Mutations in a nanobody designed against GrlR

The target is GrlR, a bacterial negative regulator of type III secretion.

Target sequence: MLKGIYHVHFAANNNNFGEGLVVVDEGHVNGGDYGYLYQGRFDYYGNDIKATIEVKHYNGPPNSVIGPLKEFTLNLSGETTGDRFEIAGGIMNIPNMSIKISGKKVADLFE

Starting nanobody, numbered sequentially along the chain: EVQLVESGGGLVQAGGSLRLSCVASGITDGLGLMAWYRQPPGNERDWVATIAGSYIEYADSVKGRFTVSRDNAKNTLYLQMNSLEPEDTATYYCWDNQNQIWGQGTLVTVSS

This is the structural model for those sequences.
Amino acid sequence: MLKGIYHVHFAANNNNFGEGLVVVDEGHVNGGDYGYLYQGRFDYYGNDIKATIEVKHYNGPPNSVIGPLKEFTLNLSGETTGDRFEIAGGIMNIPNMSIKISGKKVADLFE
Amino acid sequence: EVQLVESGGGLVQAGGSLRLSCVASGITDGLGLMAWYRQPPGNERDWVATIAGSYIEYADSVKGRFTVSRDNAKNTLYLQMNSLEPEDTATYYCWDNQNQIWGQGTLVTVSS
């Protein structure tokens, strides 16, 4: 199971890219970037994972990697490998948009 | 090649209304996620509204006064602007998110 602080990169099928940080602990995901909060969960199936991530605008212009949206939900699937994960999927209720996300652990959680 | 052409801008008195159009050409699969932006004189381009399927959202400054809509048969995006204020003076741009393309813009001037 993933645990720690992860640096994430996003690539959308509109050729936009972004990055942020997430904290992953006990299947819970909390993080953000300068404009958006990310909150949700990972569900594990061996090395396979599914993610449901709510993304909410909180600061600056609403310029997400998938477009000018204030709030949306990502439904993603993929796999974990050591300190890394690769997930991809779509946006709930928004057709023809997809996103790929890669993550790498950059720190343990403070205890 | 996808192109976007805005029209319907002009000079209007405060409290008045305008309807902007954005006609998309070269679209093969209908309109995807579309947005309106505006650029006030001497300022950055600001987001106004987004429409994608059933998703519709507005910037707080225009919510309740502006309405975005689309006519998929004509590949046309609309912005109905009511209760216009001098602060709404800007060049308005149509944005096609899937193709990452701007229109050329249409100027709206709201006088007091």
């Amino acid at each position: 199971m993933l645990k720690g602080i992860y640096h994430v990169h996003f690539a959308a099928n509109n050729n936009n890219f972004g990055e942020g940080l997430v904290v992953v602990d006990e299947g819970h995901v909390n993080g953000g970037d300068y404009g958006y909060l990310y909150q949700g969960r990972f569900d594990y199936y061996g090395n396979d994972i599914k993610a449901t991530i709510e993304v909410k605008h909180y600061n600056g212009p609403p310029n997400s990697v998938i477009g000018p949206l204030k709030e949306f939900t990502l439904n993603l699937s993929g796999e974990t490998t050591g300190d890394r994960f690769e997930i991809a999927g779509g946006i709930m209720n928004i057709p023809n948009m997809s996103i790929k996300i890669s993550g790498k652990k950059v720190a343990d959680l403070f205890e | 090649e996808v192109q976007l052409v805005e029209s319907g801008g002009g000079l209007v008195q405060a409290g008045g209304s305008l309807r902007l159009s954005c006609v998309a050409s070269g679209i093969t699969d209908g309109l995807g996620l579309m947005a309106w932006y505006r650029q006030p004189p001497g300022n950055e381009r600001d987001w106004v509204a987004t429409i994608a399927g059933s998703y519709i959202e507005y910037a707080d400054s225009v919510k309740g006064r502006f309405t975005v809509s689309r006519d998929n048969a004509k590949n046309t995006l609309y912005l109905q602007m009511n209760s216009l204020e001098p602060e709404d003076t800007a060049t308005y741009y149509c944005w096609d998110n899937q193709n990452q393309i701007w229109g050329q813009g249409t100027l709206v001037t709201v006088s007091s």

All structures and all gains or losses in binding come from computation, and none has been checked by experiment.

Ala52→Val, in CDR2, is predicted to be deleterious relative to the starting design, which is the first baseline. Alanine only grazes target Asn93 and Ile94, whereas valine rests against Ile94. Binder Glu57 gains contacts with target Leu69 and Glu71, but binder Tyr55 loses its hydrogen bond to the target Lys70 backbone, a loss that may outweigh the gains.

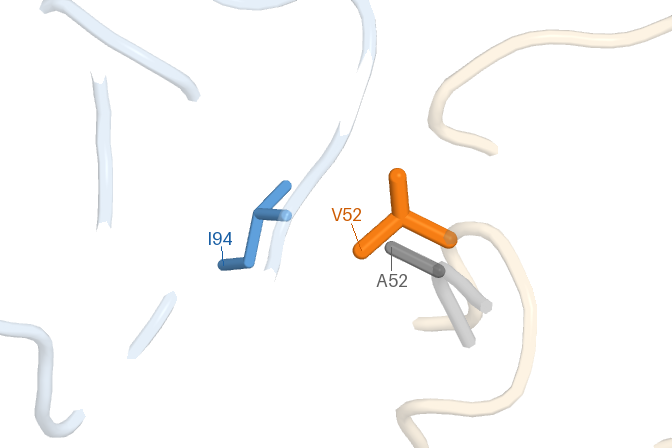
Ala52→Val near target Ile94, with the old side chain gray, the new one orange and target residues blue. These views use one predicted model apiece and draw its polar contacts as dashes; the description keeps to bonds found in a majority of the models.

Glu57→Tyr, also in CDR2, is predicted to be strongly deleterious. The glutamate lies against target Lys70, and with tyrosine no reliable complex is modelled. An acidic side chain may suit the neighboring lysine better than a bulky ring does.

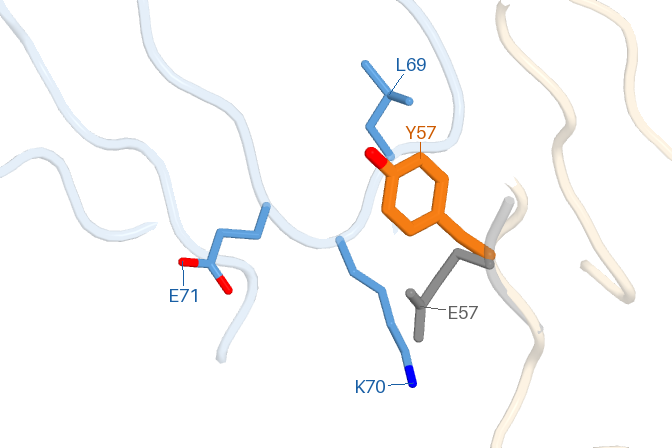
Glu57→Tyr overlaid on the baseline pose, with target Leu69, Lys70 and Glu71.

For Glu57→Ile, the predicted effect is strongly deleterious. Isoleucine is smaller than tyrosine, yet its placement on the target is just as unresolved. Both remove the negative charge beside target Lys70, which suggests that bulk alone is not the problem.

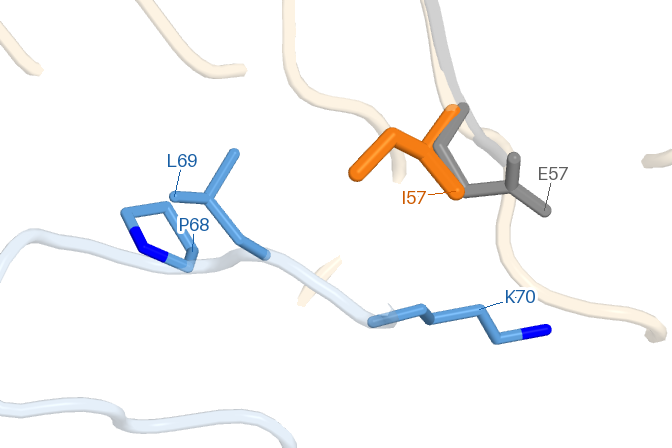
Glu57→Ile overlaid on the baseline pose, with target Pro68, Leu69 and Lys70.

Asn97→Phe, in CDR3, is predicted to be deleterious. Asparagine hydrogen-bonds to the target Ile66 backbone, while phenylalanine sits among target Ala12, Phe17, Ile66, Met97 and Ile99. The nanobody shifts, gaining contacts with target residues 96–98, but binder Leu33 and Tyr37 leave target Pro68 and binder Trp47 leaves target Lys70. The new hydrophobic contacts apparently do not repay the loss of the original anchoring.

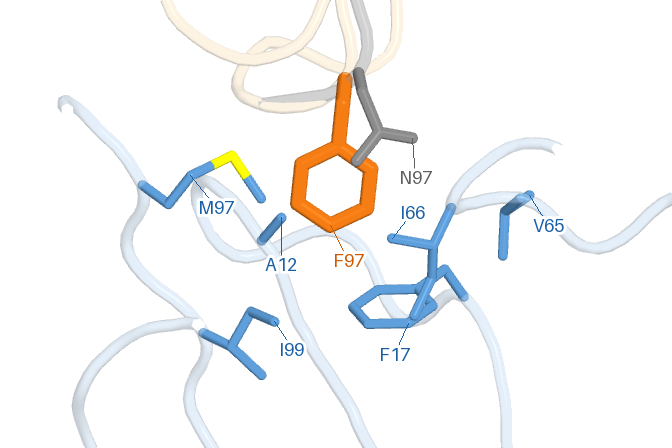
Asn97→Phe with the old binder overlaid on the new pose, showing target Ala12, Phe17, Val65, Ile66, Met97 and Ile99.

Tyr55→Trp, in CDR2, is predicted to be strongly deleterious. Tyrosine contacts target Leu69 and hydrogen-bonds to the target Lys70 backbone, whereas the mutant finds no dependable binding position. The wider, rigid indole may fit poorly along this loop.

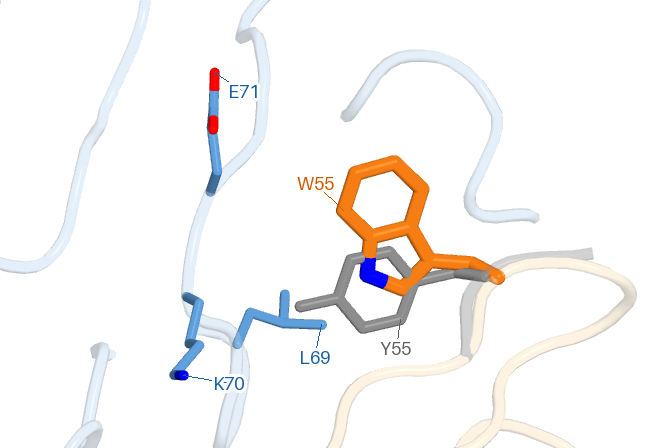
Tyr55→Trp overlaid on the baseline pose, with target Leu69, Lys70 and Glu71.

The combination Ala52→Asp + Tyr55→His + Glu57→Arg is predicted to be strongly deleterious, and its complex is uncertain. It puts a charge near hydrophobic target Ile94, replaces the tyrosine on target Leu69 and reverses the charge beside target Lys70. Any of these could be responsible.

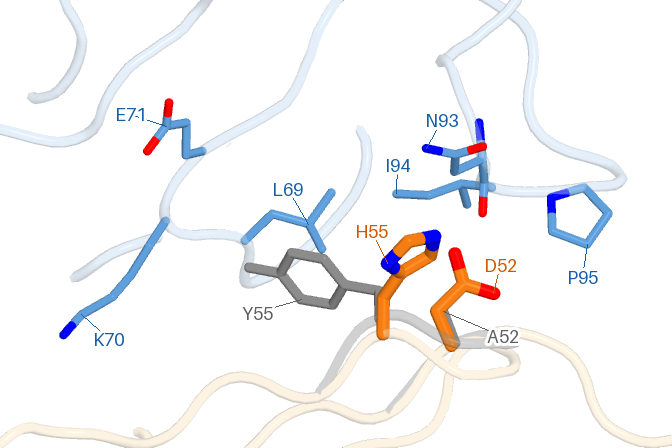
Tyr55→His and Ala52→Asp overlaid on the baseline pose, with target Leu69, Lys70, Glu71, Asn93, Ile94 and Pro95.

Ala52→Asn has a strongly deleterious predicted effect. The light touch of alanine on target Asn93 and Ile94 gives way to an unreliable model. Taken with valine, this suggests that position 52 has little room for a larger side chain, polar or not.

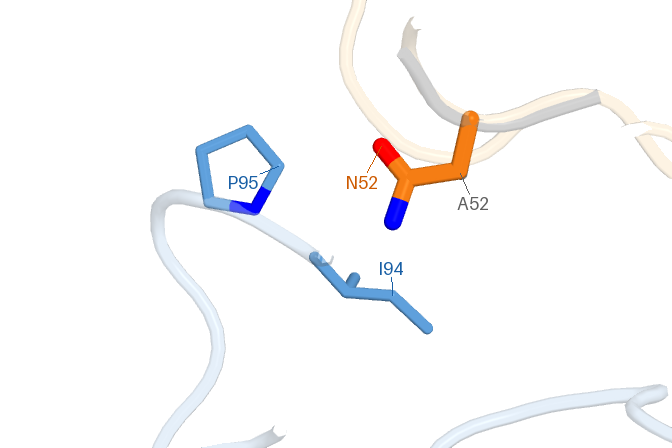
Ala52→Asn overlaid on the baseline pose, with target Ile94 and Pro95.

Leu33→Phe, in CDR1, is predicted to be beneficial and becomes the baseline. Leucine reaches target Pro68 and Leu69, and phenylalanine keeps both while adding Gly67, Ile94 and Met97. Binder Tyr37 also gains a hydrogen bond to target Asn63. The ring probably helps by covering a nonpolar patch that spans two stretches of the target chain.

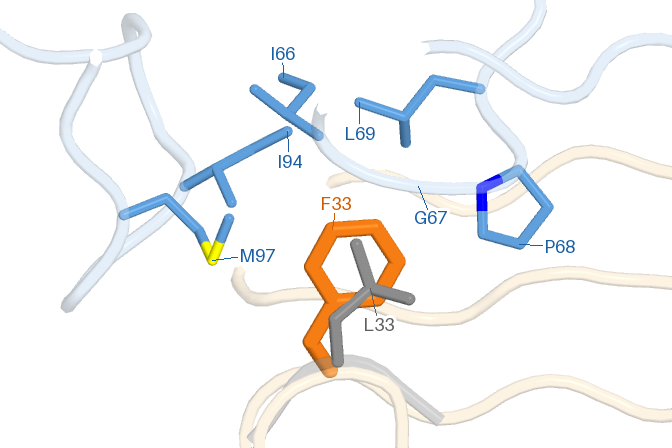
Leu33→Phe with target Ile66, Gly67, Pro68, Leu69, Ile94 and Met97.

Against this baseline, Thr50→Leu in CDR2 is predicted to be strongly deleterious. Threonine hydrogen-bonds to the target Pro68 backbone, and the leucine mutant cannot be placed with confidence. Leucine is larger and has no hydroxyl, so either crowding or the lost bond could matter.

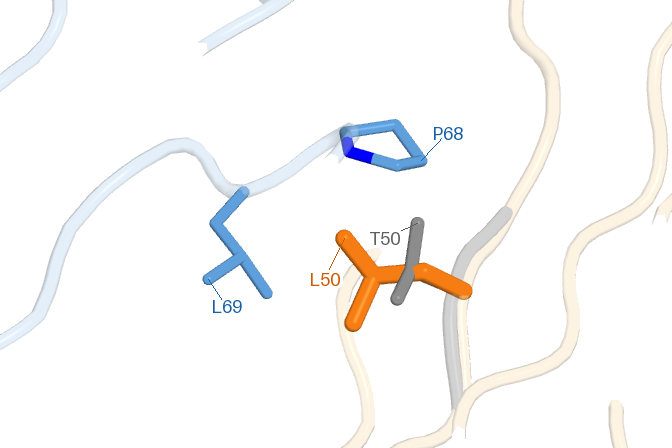
Thr50→Leu overlaid on the baseline pose, with target Pro68 and Leu69.

Asn97→Leu is predicted to be strongly deleterious. Leucine is close to asparagine in size but cannot make its hydrogen bond to the target Ile66 backbone, and no trustworthy complex emerges. As with phenylalanine, the result points to a need for a polar group here.

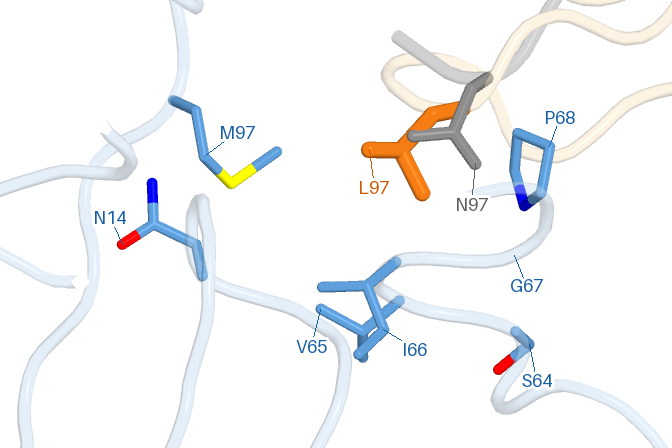
Asn97→Leu with target Asn14, Ser64, Val65, Ile66, Gly67, Pro68 and Met97.

The prediction for Thr50→Val is strongly deleterious, with the binding position left in doubt. Valine keeps the shape of threonine but has a methyl in place of the hydroxyl. This implicates the hydrogen bond to the target Pro68 backbone more directly than leucine does.

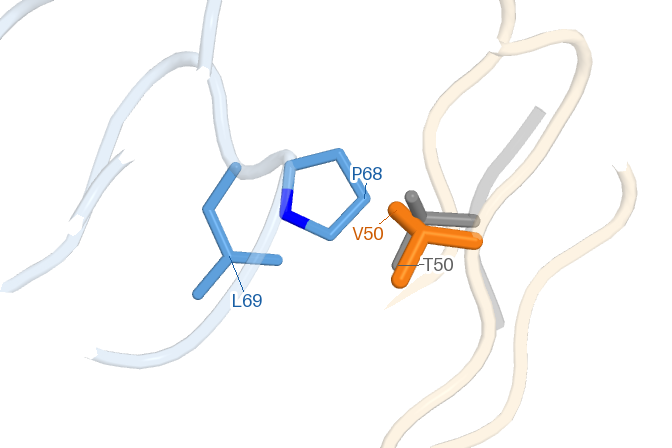
Thr50→Val with target Pro68 and Leu69.

Phe33→Ser + Thr50→Ser + Ser54→Thr is predicted to be strongly deleterious and yields no reliable complex. It removes the ring covering target Pro68 and Ile94, keeps a hydroxyl at position 50 and adds a methyl near target Asn93. Losing the ring is a plausible cause, but the effects cannot be separated.

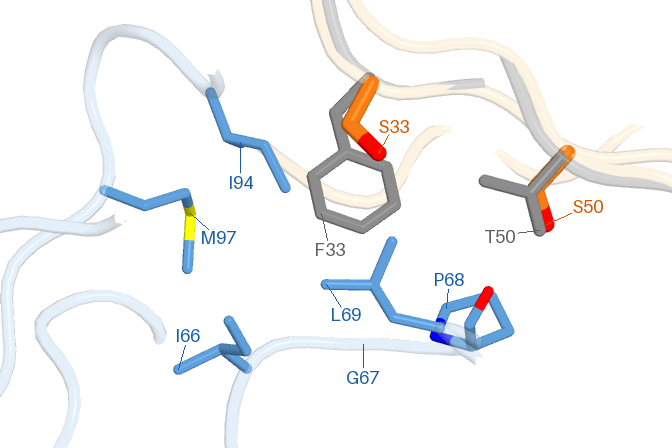
Phe33→Ser and Thr50→Ser overlaid on the baseline pose, with target Ile66, Gly67, Pro68, Leu69, Ile94 and Met97.

Tyr55→Trp, now in the Phe33 background, is predicted to be strongly deleterious. The tyrosine contacts with target Leu69 and Lys70 again give way to an uncertain model, so the broader CDR1 contact does not appear to rescue the indole.

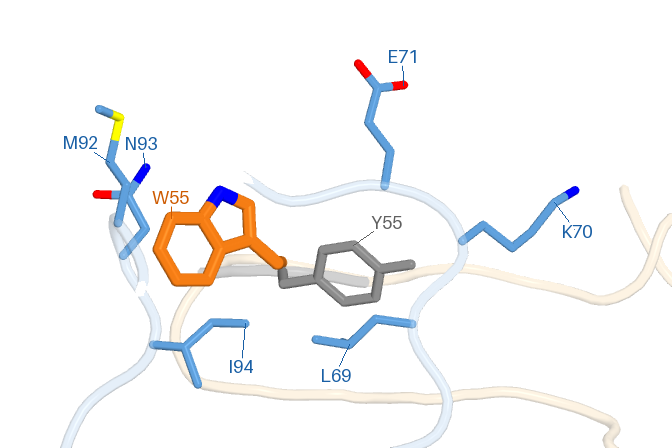
Tyr55→Trp overlaid on the baseline pose, with target Leu69, Lys70, Glu71, Met92, Asn93 and Ile94.

Gln100→His, in CDR3, is predicted to be strongly deleterious. Glutamine only brushes target Asn14 and Asn16 in this baseline, while histidine forms a hydrogen bond to the Asn14 backbone. The contacts do not explain the decline.

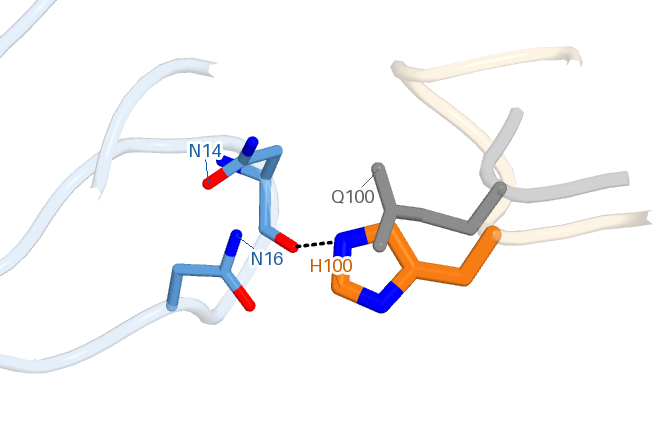
Gln100→His with target Asn14 and Asn16.

Gln100→Tyr is predicted to be deleterious, though less so than histidine. Tyrosine replaces the same loose contact with a hydrogen bond to target Asn16. Rigid rings may suit this asparagine-rich segment poorly, and an added hydrogen bond does not ensure a better prediction.

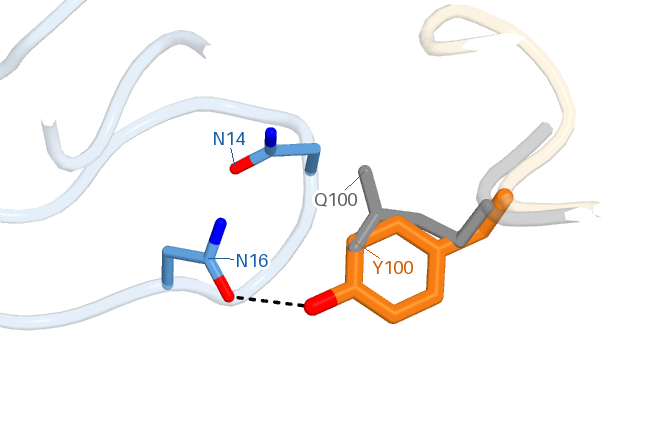
Gln100→Tyr with target Asn14 and Asn16.

Tyr55→Lys is predicted to be beneficial and is carried forward with Phe33. In place of the tyrosine contacts with target Leu69 and Lys70, lysine hydrogen-bonds to the target Glu71 backbone and lies along target Ile94. Binder Thr50 now touches target Leu69, binder Ala52 meets target Ile94, and binder Ser54 forms a backbone-to-backbone hydrogen bond with target Asn93, although binder Tyr37 loses its bond to target Asn63. A slender, flexible side chain may let CDR2 settle closer than an aromatic ring allows.

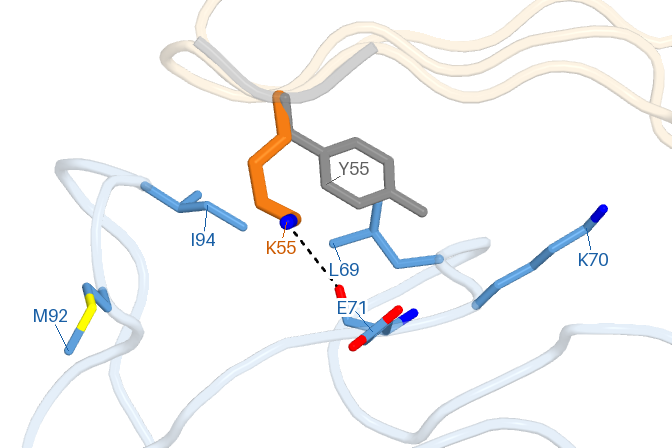
Tyr55→Lys with target Leu69, Lys70, Glu71, Met92 and Ile94.

Ser54→Thr + Gln98→Met + Gln100→Lys is predicted to be beneficial, and all three mutations join the baseline. Threonine retains the backbone bond to target Asn93. Binder Met98 rests against target Met97, which glutamine only skimmed. Binder Lys100 keeps the contact with target Asn14 that glutamine makes in the Lys55 design, and adds hydrogen bonds to the target Asn14 and Asn15 backbones and to Asn16. The backbone of binder Asn97 also bonds to target Asn14. Nonpolar contact and a flexible hydrogen-bond donor may both help, but no mutation is tested alone.

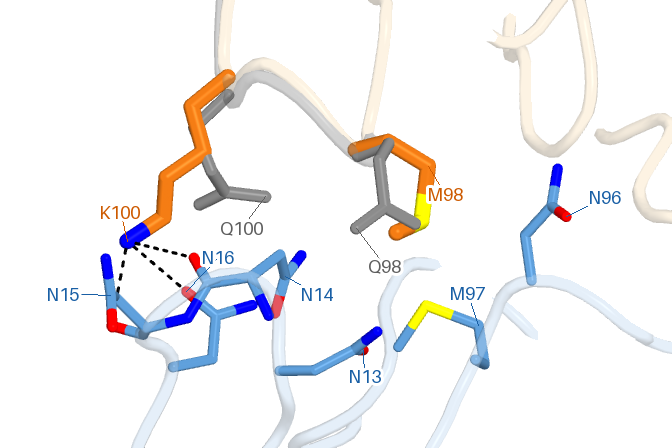
Gln98→Met and Gln100→Lys with target Asn13, Asn14, Asn15, Asn16, Asn96 and Met97.

Lys55→Asp + Trp95→Leu + Lys100→Gln is predicted to be deleterious. The short aspartate loses the bond to the target Glu71 backbone and only grazes target residues 92–94. Leucine in CDR3 hardly reaches target Pro68, where tryptophan rested, and glutamine gives up the lysine's hydrogen bonds to target residues 14–16. Binder Thr50 also leaves target Leu69. Contacts thin at every mutated site, so the decline cannot be assigned to one.

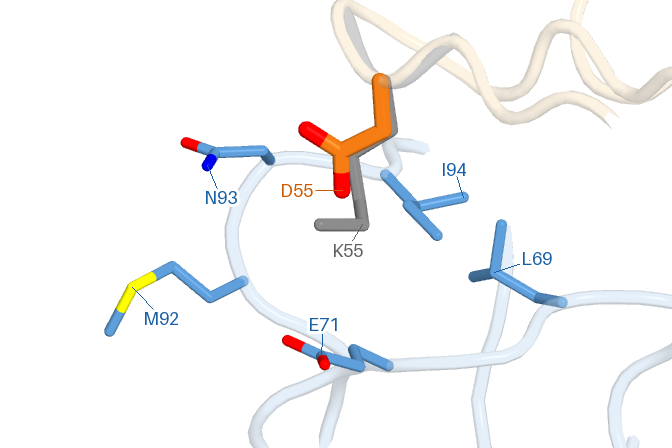
Lys55→Asp with target Leu69, Glu71, Met92, Asn93 and Ile94.

For Thr50→Phe + Trp95→Met + Asn97→Leu, the predicted effect is strongly deleterious, and no dependable complex is obtained. The mutant removes the side chains that bond to the target Pro68 and Ile66 backbones, along with the indole against Pro68. This agrees with the single mutants at positions 50 and 97 but says little about Met95 itself.

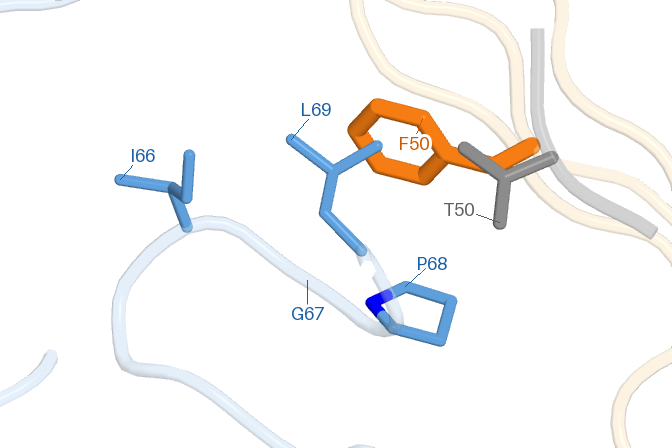
Thr50→Phe with target Ile66, Gly67, Pro68 and Leu69.

The best design overall carries Leu33→Phe + Ser54→Thr + Tyr55→Lys + Gln98→Met + Gln100→Lys. It is predicted to be a large improvement on the starting nanobody, and its interface is modelled with confidence.

Best design: EVQLVESGGGLVQAGGSLRLSCVASGITDGLGFMAWYRQPPGNERDWVATIAGTKIEYADSVKGRFTVSRDNAKNTLYLQMNSLEPEDTATYYCWDNMNKIWGQGTLVTVSS

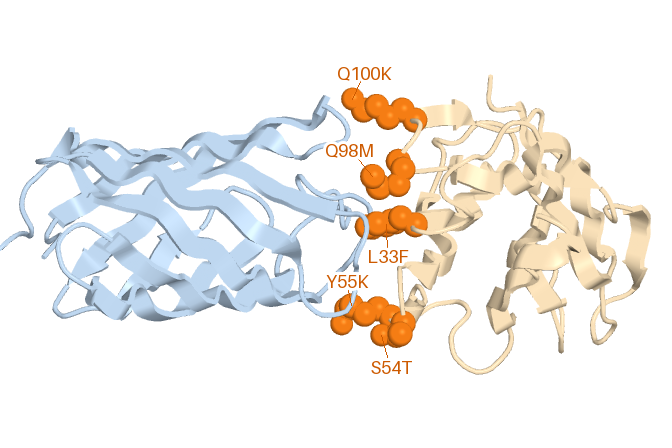
The whole final complex, with the target pale blue, the binder pale orange and the side chains that differ from the start as orange spheres.

The predictions favor a binder that covers the nonpolar surface around target Pro68 and hydrogen-bonds to the exposed backbone nearby. Binder Phe33 spans from this loop to target Ile94 and Met97, while binder Tyr37, Trp47 and Trp95 surround Pro68. Position 50 favors threonine and position 97 asparagine, which bond to the target Pro68 and Ile66 backbones. Around target Lys70, the model retains binder Glu57, a backbone bond from binder Tyr58 and a salt bridge from binder Asp60.

Beside target Ile94, the predictions favor a small alanine at binder position 52 and a long, flexible lysine at 55 that reaches the target Glu71 backbone. Binder Met98 against target Met97, Lys100 against target Asn14–Asn16 and Thr54 beside target Asn93 are supported only as a group. The changes to avoid are larger residues at 52, tryptophan at 55, loss of the acid at 57, histidine or tyrosine at 100, and hydrophobic replacements at 50 or 97.